A tryptophan in a loop near the end of the chain was the landmark of this site. It belonged to a bacterial protein of the thermonuclease family, and the binder set against it was a nanobody of 122 residues.

The target had this sequence: KKQHGTVGYVFDGDTLRLRGGQESRLRLWGVDAPEKDEAGFQEAKIALESIALNRKITFIEIDQDRYGRTVARVFLSDGREVNRMMIESGTAKEYRRFSKGFYSWDTD

The nanobody began as this: QVQLQESGGGLVQAGGSLRLSCAASGNISGILRMGWYRQAPGKERELVAGRGVVGNTKYADSVKGRFTISRDNAKNTVYLQMNSLKPEDTAVYYCAVIRLDTNSTIFLVRYWGQGTQVTVSS

Folding the sequences together gives this model.
Amino acid sequence: KKQHGTVGYVFDGDTLRLRGGQESRLRLWGVDAPEKDEAGFQEAKIALESIALNRKITFIEIDQDRYGRTVARVFLSDGREVNRMMIESGTAKEYRRFSKGFYSWDTD
Amino acid sequence: QVQLQESGGGLVQAGGSLRLSCAASGNISGILRMGWYRQAPGKERELVAGRGVVGNTKYADSVKGRFTISRDNAKNTVYLQMNSLKPEDTAVYYCAVIRLDTNSTIFLVRYWGQGTQVTVSS
């Protein structure tokens, strides 16, 4: 089911929050970006900020975890998929456990 | 503007090895991925190998196990070690870089080197 929002904050290269007063976080499905203490964290965070911060997005919920995070495929208004951009740009790895090669980067 | 300087191409016998290098200079902040493409006569340019800033890699199926990409982030240089070369590896090899462009809605800009010929004789 398609949903819409404007990105208000980027936590790291795979997690963001929409404007509108809810504390729910969006997690990019299939994307495994560096954690704060890992190499590449700043590069991934800056890339996601440049691509999505303060922009209107469409997202499709794939899953929701027990802590309220929505795991989603996220799209820019022009149709480009943010999840794929993060992986194909080299700032995040595909989380193959869940997406099973859907993005076709760093595959076996 | 990013400048890419390639080296290491040439003529080699089948079964041999070559090592390609590509150094990026100029506006190198924001480089996210470096890699190699190749184009043989009559064929489309194809990705050979890529390495992202987080260490993720991708290889064409035809080169897995024979080619290894590595990157020296401090020097913004990428290397392609090509072992067990075959005549079908003959192509012009292009260095390619993806850089984050924070000043436009393109976001990810690709830069190309001028290419270096690799010829593998039987």
């Amino acid at each position: 089911k398609k949903q819409h929002g404007t990105v208000g904050y980027v936590f790291d290269g795979d997690t963001l929050r929409l404007r509108g007063g809810q504390e729910s976080r969006l997690r990019l499905w299939g994307v495994d970006a560096p954690e704060k203490d890992e190499a590449g964290f700043q590069e991934a965070k800056i890339a996601l900020e440049s691509i999505a911060l303060n922009r209107k997005i469409t997202f499709i919920e794939i899953d929701q975890d027990r802590y309220g995070r929505t795991v989603a495929r996220v799209f820019l208004s022009d149709g480009r998929e943010v999840n794929r951009m993060m992986i194909e740009s080299g700032t995040a790895k595909e989380y193959r456990r869940f997406s099973k090669g859907f993005y076709s980067w760093d595959t076996d | 503007q990013v400048q890419l300087q390639e080296s290491g191409g040439g003529l080699v016998q089948a079964g041999g090895s070559l090592r390609l290098s590509c150094a990026a200079s100029g506006n190198i902040s924001g480089i996210l991925r470096m890699g190699w493409y190749r184009q043989a006569p009559g064929k489309e340019r194809e990705l050979v190998a890529g390495r992202g800033v987080v260490g993720n890699t991708k290889y064409a199926d035809s080169v897995k196990g024979r080619f290894t990409i590595s990157r020296d982030n401090a020097k913004n240089t990428v290397y392609l070690q090509m072992n067990s070369l075959k005549p079908e590896d003959t192509a012009v090899y292009y260095c390619a870089v993806i850089r984050l462009d924070t000043n436009s809605t393109i976001f990810l800009v690709r830069y190309w080197g001028q290419g270096t010929q690799v010829t593998v004789s039987s």

Numbering ran sequentially along each chain, with no antibody scheme applied. All structures and all gains or losses in binding were computed, and none was checked by measurement.

At the outset, the nanobody's CDR1 and CDR2 lay against the target's Trp105 and the stretch from Glu88 to Lys93, while CDR3 reached across to the helical surface around Ala47 and Met85. Each design was made from the running best and compared with it, and the starting sequence held that place first.

In this model, p.Leu108Asp appeared to leave the binder far worse at binding the target. This CDR3 leucine had rested against the target's Met85 and Ser89, and with aspartate the complex could not be placed reliably. A carboxylate is costly to take out of water, so it presumably made a poor substitute for a hydrocarbon next to a methionine.

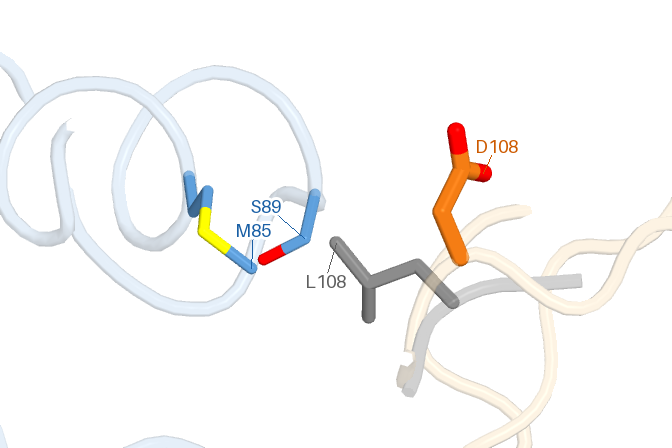
The site of p.Leu108Asp with target Met85 and Ser89; in the close-ups, the old side chain is gray, the new one orange and the target's residues blue. The close-ups each come from a single predicted structure, whose polar contacts are dashed; some don't hold up in repeat predictions, and the text doesn't count them.

Consider p.Arg33Phe, in CDR1. Relative to the running best, predicted affinity was greatly lowered. The arginine had hydrogen-bonded to the backbone of the target's Glu88 while lying against Trp105, and the phenylalanine version gave no trustworthy arrangement. An aromatic ring might suit a neighboring tryptophan, but it has no donor to offer a backbone carbonyl.

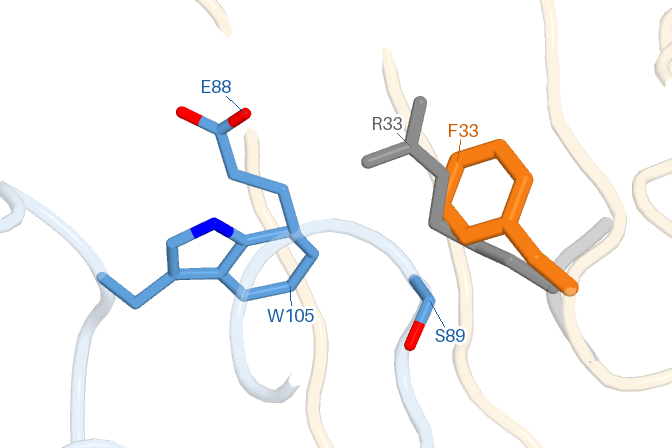
The replacement p.Arg33Phe, with target Glu88, Ser89 and Trp105.

Per the model, p.Arg33Met probably lowered affinity by a wide margin, and the binding mode was again uncertain. Methionine keeps much of arginine's length and flexibility while giving up the charged, hydrogen-bonding tip. That suggested a long chain beside the target's Trp105 was not enough without the bond to Glu88.

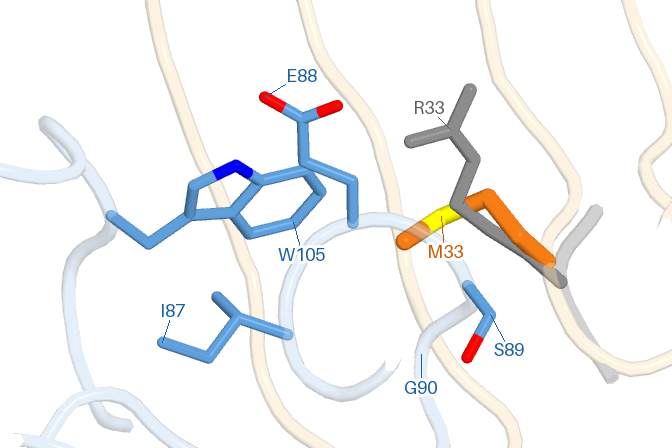
The replacement p.Arg33Met, with target Ile87 through Gly90 and Trp105.

It would seem that p.Leu32Tyr left predicted affinity much lower. The CDR1 leucine had nestled against the target's Ser89 and Thr91, whereas the tyrosine design found no dependable fit. A long, rigid ring may have been too much for a space that accommodated leucine.

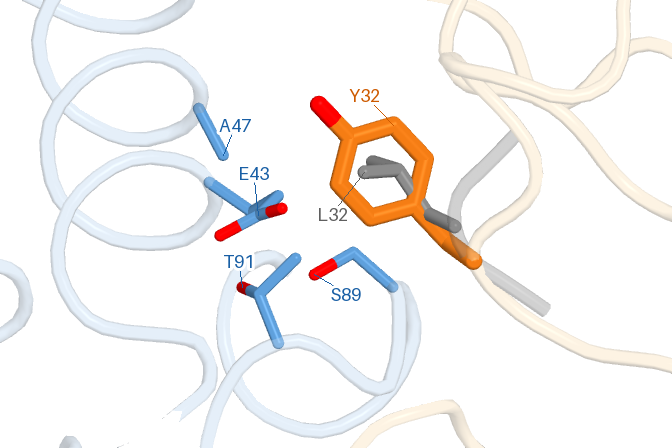
The replacement p.Leu32Tyr, with target Glu43, Ala47, Ser89 and Thr91.

With p.Arg33Glu, the modelled binder appeared far worse at binding, and its position on the target was unresolved. This replacement reversed the charge. Where arginine had donated a hydrogen bond to the target's Glu88 backbone, glutamate could only accept one, and its negative charge was probably unwelcome near that acidic residue.

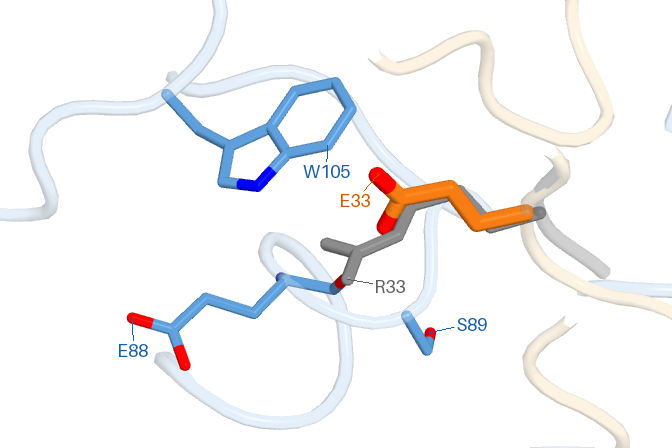
The p.Arg33Glu variant laid onto the earlier design's pose, with target Glu88, Ser89 and Trp105.

Take p.Leu100Ser, in CDR3. Against the running best, computed affinity fell steeply. Leucine had covered Ile46, Ala47 and Ser50 on a target helix, and no reliable complex emerged with serine. A short, polar side chain likely could not cover that largely nonpolar patch.

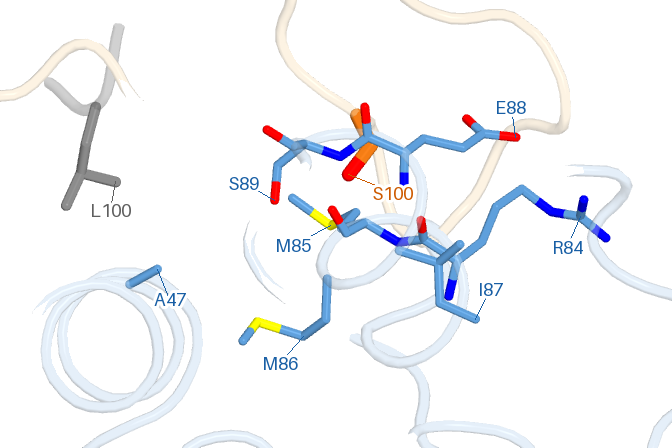
The p.Leu100Ser variant laid onto the earlier design's pose, with target Ala47 and Arg84 through Ser89.

According to the model, p.Val54His probably cost a great deal of affinity. This CDR2 valine had fitted among the target's Pro34, Thr91 and Ala92, with its backbone hydrogen-bonded to that of Gly90. The histidine design could not be docked with any certainty, perhaps because a larger, polar ring crowded the niche and disturbed the backbone pairing.

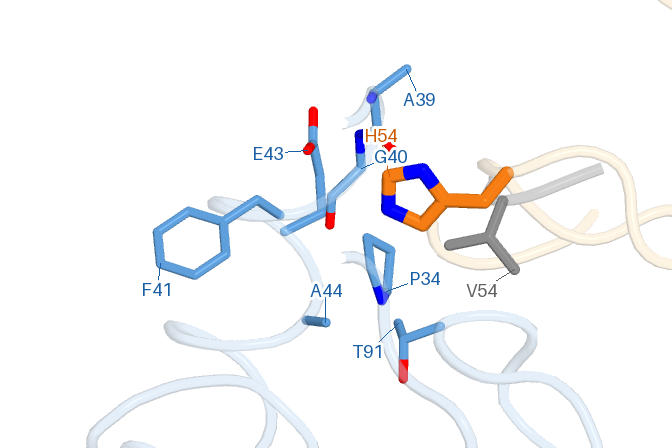
The p.Val54His variant laid onto the earlier design's pose, with target residues including Pro34, Glu43 and Thr91.

It seemed that p.Asn56Glu left expected affinity far lower. The asparagine, also in CDR2, had hydrogen-bonded to the backbone of the target's Ala92 and touched Lys93, Trp105 and Asp106. With glutamate, the model settled on no convincing arrangement. The longer side chain lacks the amide's donor group, and it may also have brought negative charge too close to Asp106.

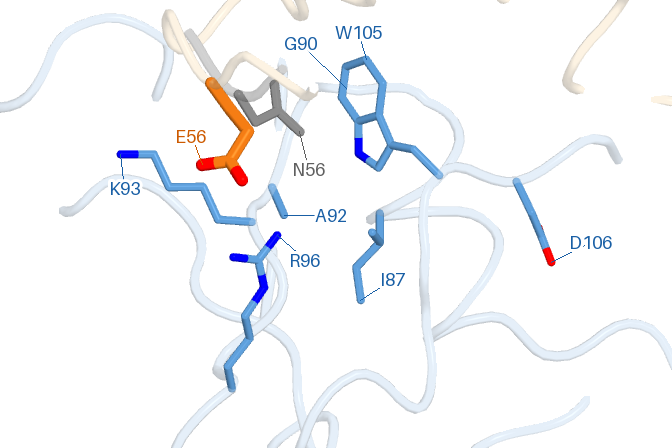
The replacement p.Asn56Glu, with target residues including Ala92, Lys93, Trp105 and Asp106.

In this model, p.Ile98His appeared to leave the binder better at binding the target. The CDR3 isoleucine had only grazed the target's Glu88, and histidine made no lasting contact of its own. The differences lay elsewhere. The binder's Asn56 gained a hydrogen bond to the backbone of Ile87, its Phe107 moved off Ser50 and Arg55 and onto Ala47 and Ser89, and its Leu100 let go of Ile46. The benefit may therefore have come from a reseating of the loops, though the contacts did not show how histidine caused it. This design became the running best, and His98 was carried forward.

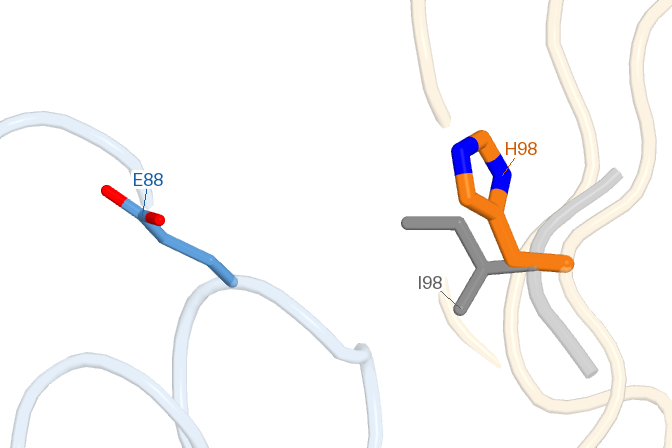
The replacement p.Ile98His, with target Glu88.

Now consider p.Leu100Arg. Relative to the new running best, predicted affinity was sharply lowered. Leucine had been resting on the target's Ala47, whereas arginine leaned on Ile46, and the backbone of the binder's Thr105 and Ile106 lost its hydrogen bonds to the target's Arg80. Together with the serine result, this suggested that a nonpolar side chain here helped hold CDR3 in place.

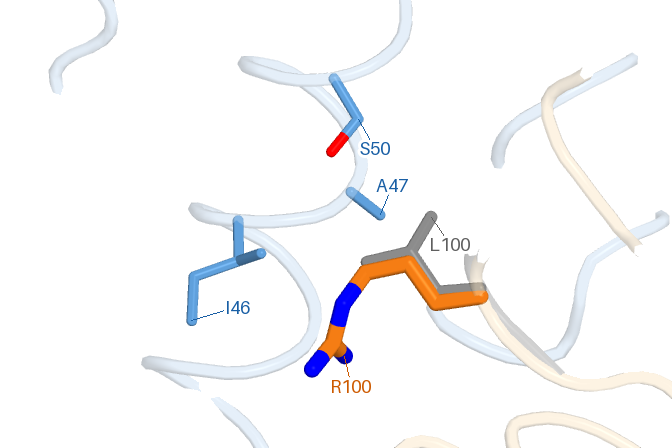
The replacement p.Leu100Arg, with target Ile46, Ala47 and Ser50.

Per the model, p.Asn56Trp probably lowered affinity. Tryptophan touched the target's Gly90, Lys93 and Trp105, but gave up asparagine's hydrogen bonds to the backbone of Ile87 and Ala92. Its neighbors shifted as well: the binder's Leu47 met Trp105, Val54 traded Pro34 for Ala39, Leu32 left Ser89, and Val53 left Thr91. The added surface apparently did not repay the loss of a small, well-placed amide.

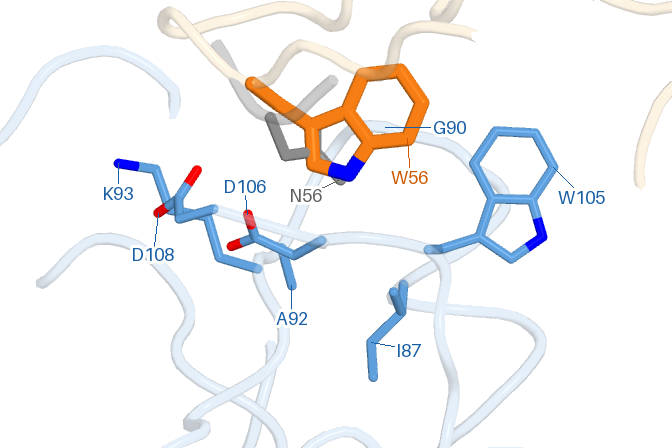
The replacement p.Asn56Trp, with target residues including Ile87, Gly90, Ala92, Lys93 and Trp105.

It would seem that p.Leu32Asn left computed affinity lower. Asparagine kept the contact with the target's Thr91 but lost the one with Ser89. The binder's Leu100 regained Ile46, while its Asn56 lost the bond to Ile87 and its Phe107 came off Ala47. Since tyrosine had also fared badly, the position seemed to want both leucine's moderate size and its nonpolar character.

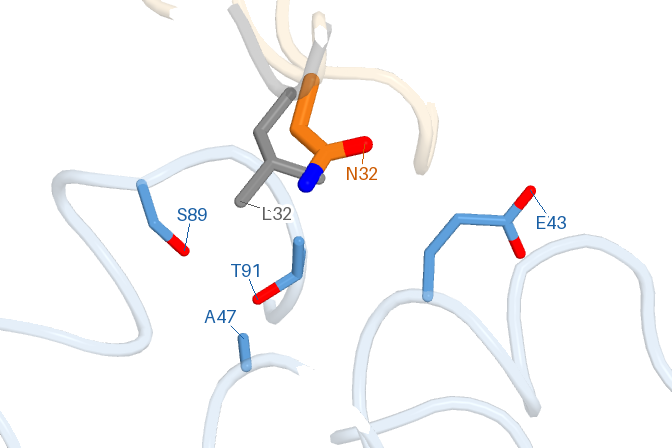
The replacement p.Leu32Asn, with target Glu43, Ala47, Ser89 and Thr91.

With p.Val53Leu, the modelled binder appeared better at binding the target. This CDR2 position kept its backbone hydrogen bond to the target's Gly90, while the side chain exchanged Thr91 for Glu43. Next door, the binder's Val54 picked up Lys93. An extra carbon plausibly gave the reach to lie against Glu43 on the helix without disturbing the backbone. Leu53 joined His98 in the running best.

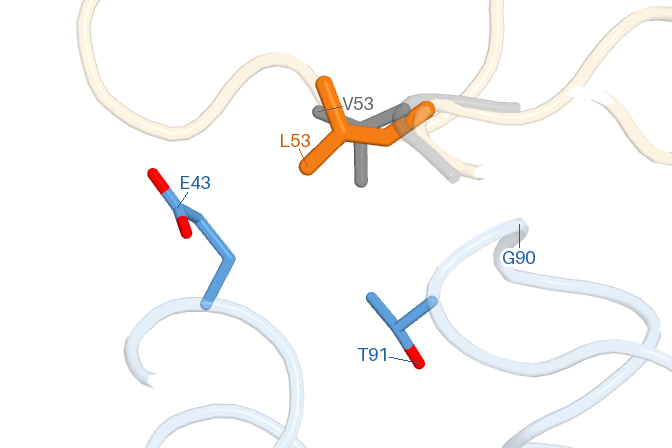
The replacement p.Val53Leu, with target Glu43, Gly90 and Thr91.

Take p.Asn56Ile. Compared with the running best, predicted affinity dropped a long way. Asparagine had been bonding to the backbone of the target's Ile87 and Ala92, beside Lys93 and Trp105, and isoleucine yielded no credible complex. It is similar in size but cannot hydrogen-bond through its side chain, so the amide itself looked like the feature that glutamate, tryptophan and isoleucine all lacked.

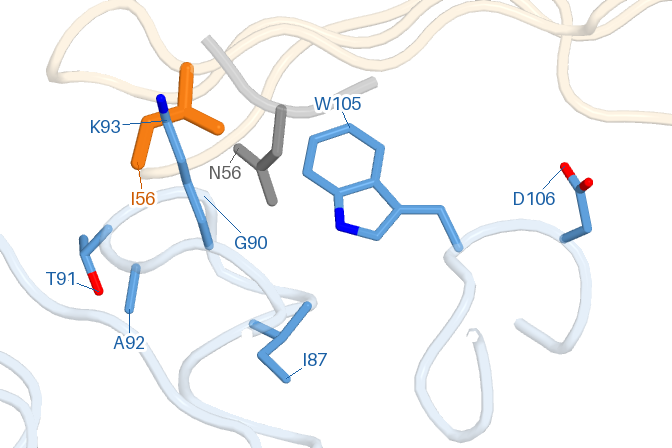
The replacement p.Asn56Ile, with target residues including Ile87, Ala92, Lys93 and Trp105.

By the model's account, p.Phe107Tyr probably lowered affinity a great deal. The CDR3 phenylalanine had sat among the target's Ala47, Ile51, Met85 and Ser89. Tyrosine kept all but Ala47 and added hydrogen bonds to Ser89 and the backbone of Met85, while the binder's Ile106 lost its backbone bond to Arg80. New hydrogen bonds were thus no guarantee of a gain. Burying a hydroxyl in this mostly nonpolar pocket may have cost more than it returned, and may have nudged the loop out of position.

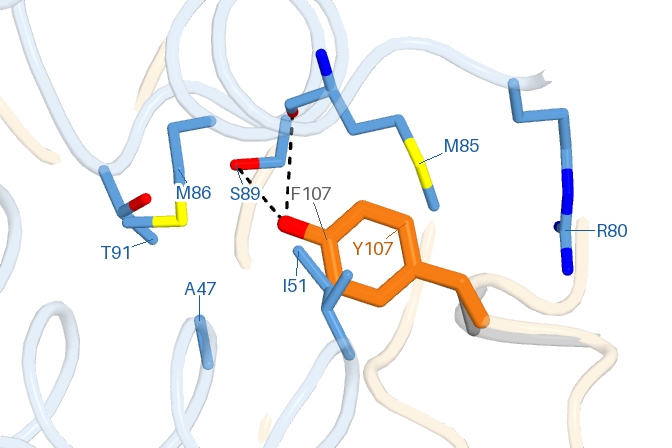
The replacement p.Phe107Tyr, with target residues including Ala47, Ile51, Arg80, Met85 and Ser89.

It seemed that p.Leu53Ile left predicted affinity about where it was. Isoleucine preserved the contact with the target's Glu43 and the backbone bond to Gly90, and it touched Thr91 as well. Either isomer apparently supplied enough bulk to reach the helix, and the running best kept its leucine.

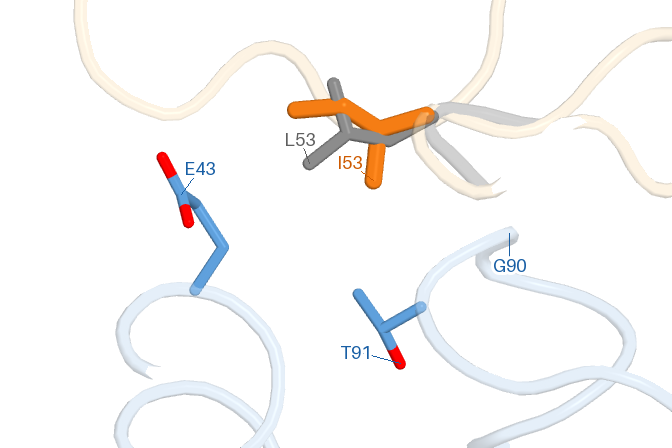
The replacement p.Leu53Ile, with target Glu43, Gly90 and Thr91.

In this model, p.Arg33Val appeared to leave the binder much worse at binding. Valine touched the target's Ser89 but had neither arginine's bond to Glu88 nor its contact with Trp105. Over in CDR3, the binder's Ile106 also lost its backbone bond to Arg80, hinting that a loss at this position could be felt across the interface.

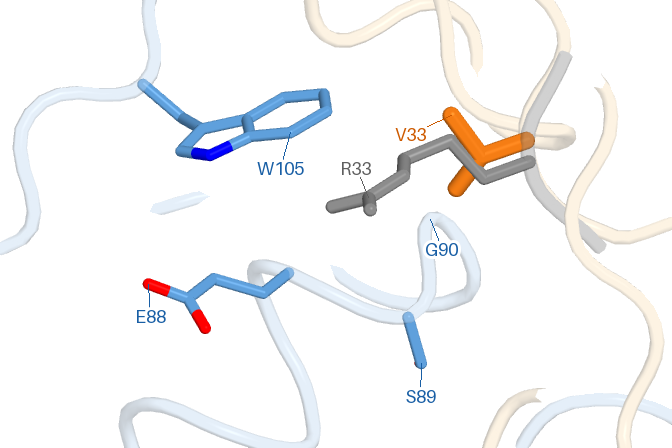
The replacement p.Arg33Val, with target Glu88, Ser89, Gly90 and Trp105.

Consider p.Arg33Ala. Relative to the running best, expected affinity was far lower, and the binder could not be positioned with confidence. A methyl group is unlikely to crowd anything, so the simplest reading was that arginine's own interactions with the target's Glu88 and Trp105 were missed. That fitted every other replacement tried there.

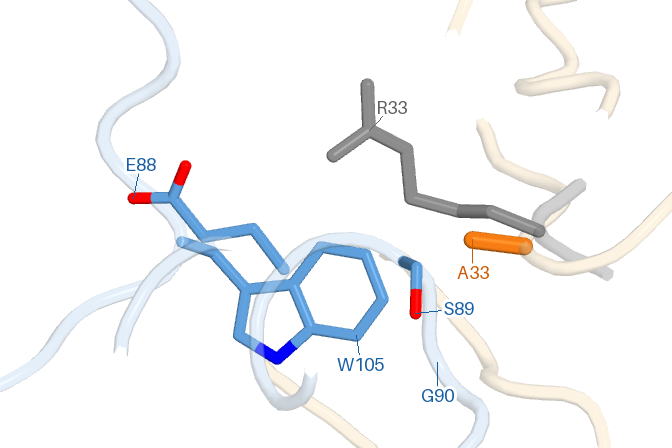
The replacement p.Arg33Ala, with target Glu88, Ser89, Gly90 and Trp105.

Per the model, p.Leu108His probably reduced affinity severely. Leucine had lain against the target's Ser89, but histidine held no consistent contact, and the backbone bond from the binder's Ile106 to Arg80 disappeared. As with aspartate, a more polar side chain seemed unable to keep this end of CDR3 seated.

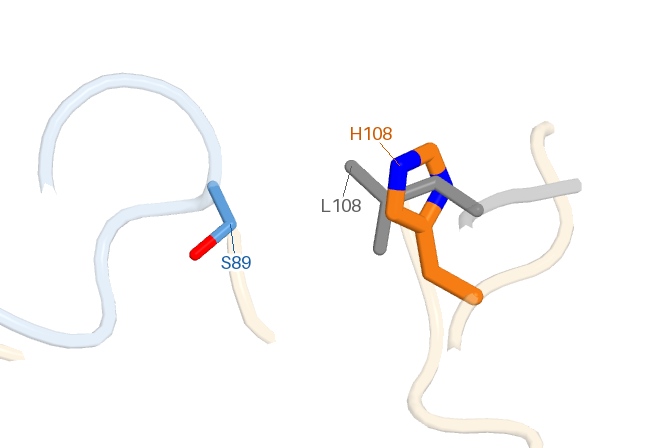
The replacement p.Leu108His, with target Ser89.

The best design overall was therefore p.Val53Leu + p.Ile98His, which was predicted to bind far better than the starting nanobody and had a confidently modelled interface.

Its sequence was this: QVQLQESGGGLVQAGGSLRLSCAASGNISGILRMGWYRQAPGKERELVAGRGLVGNTKYADSVKGRFTISRDNAKNTVYLQMNSLKPEDTAVYYCAVHRLDTNSTIFLVRYWGQGTQVTVSS

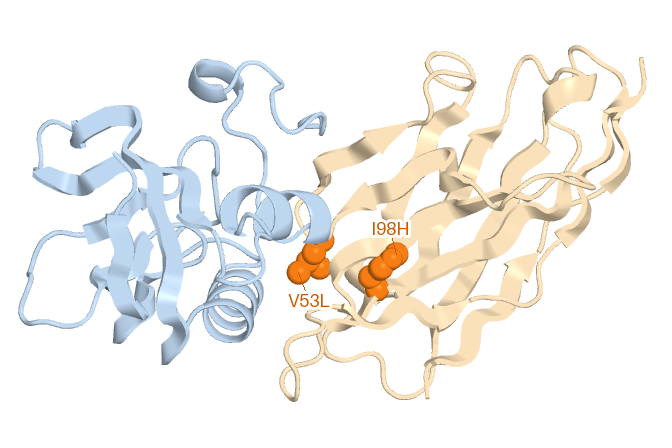
The whole final complex, with the target in pale blue, the binder in pale orange and the side chains that differ from the start as orange spheres.

So what did this target want from a binder? Around its Trp105 and the backbone from Ile87 to Ala92, the predictions favored precise polar partners: arginine at binder position 33 and asparagine at 56. Beside them, they favored moderately sized aliphatic side chains, with leucine at 32, valine at 54, and leucine or isoleucine at 53, where the binder's backbone paired with the target's Gly90. The final model also linked the binder's Arg51 to the target's Asp108 by a salt bridge, and its Thr57 and Lys58 to the backbone of Asp106 and Ser104, though none of those positions was varied.

On the helical side, the predictions favored a nonpolar CDR3, with leucine at 100 and 108, phenylalanine at 107, and the backbone of 105 and 106 held against the target's Arg80. Histidine was preferred to isoleucine at 98, apparently for an indirect reason. What the predictions counseled against was putting charge or polarity into the nonpolar contacts, forcing rings into positions 32 and 54, and trading away the side-chain hydrogen bonds that Arg33 and Asn56 made to the target's backbone.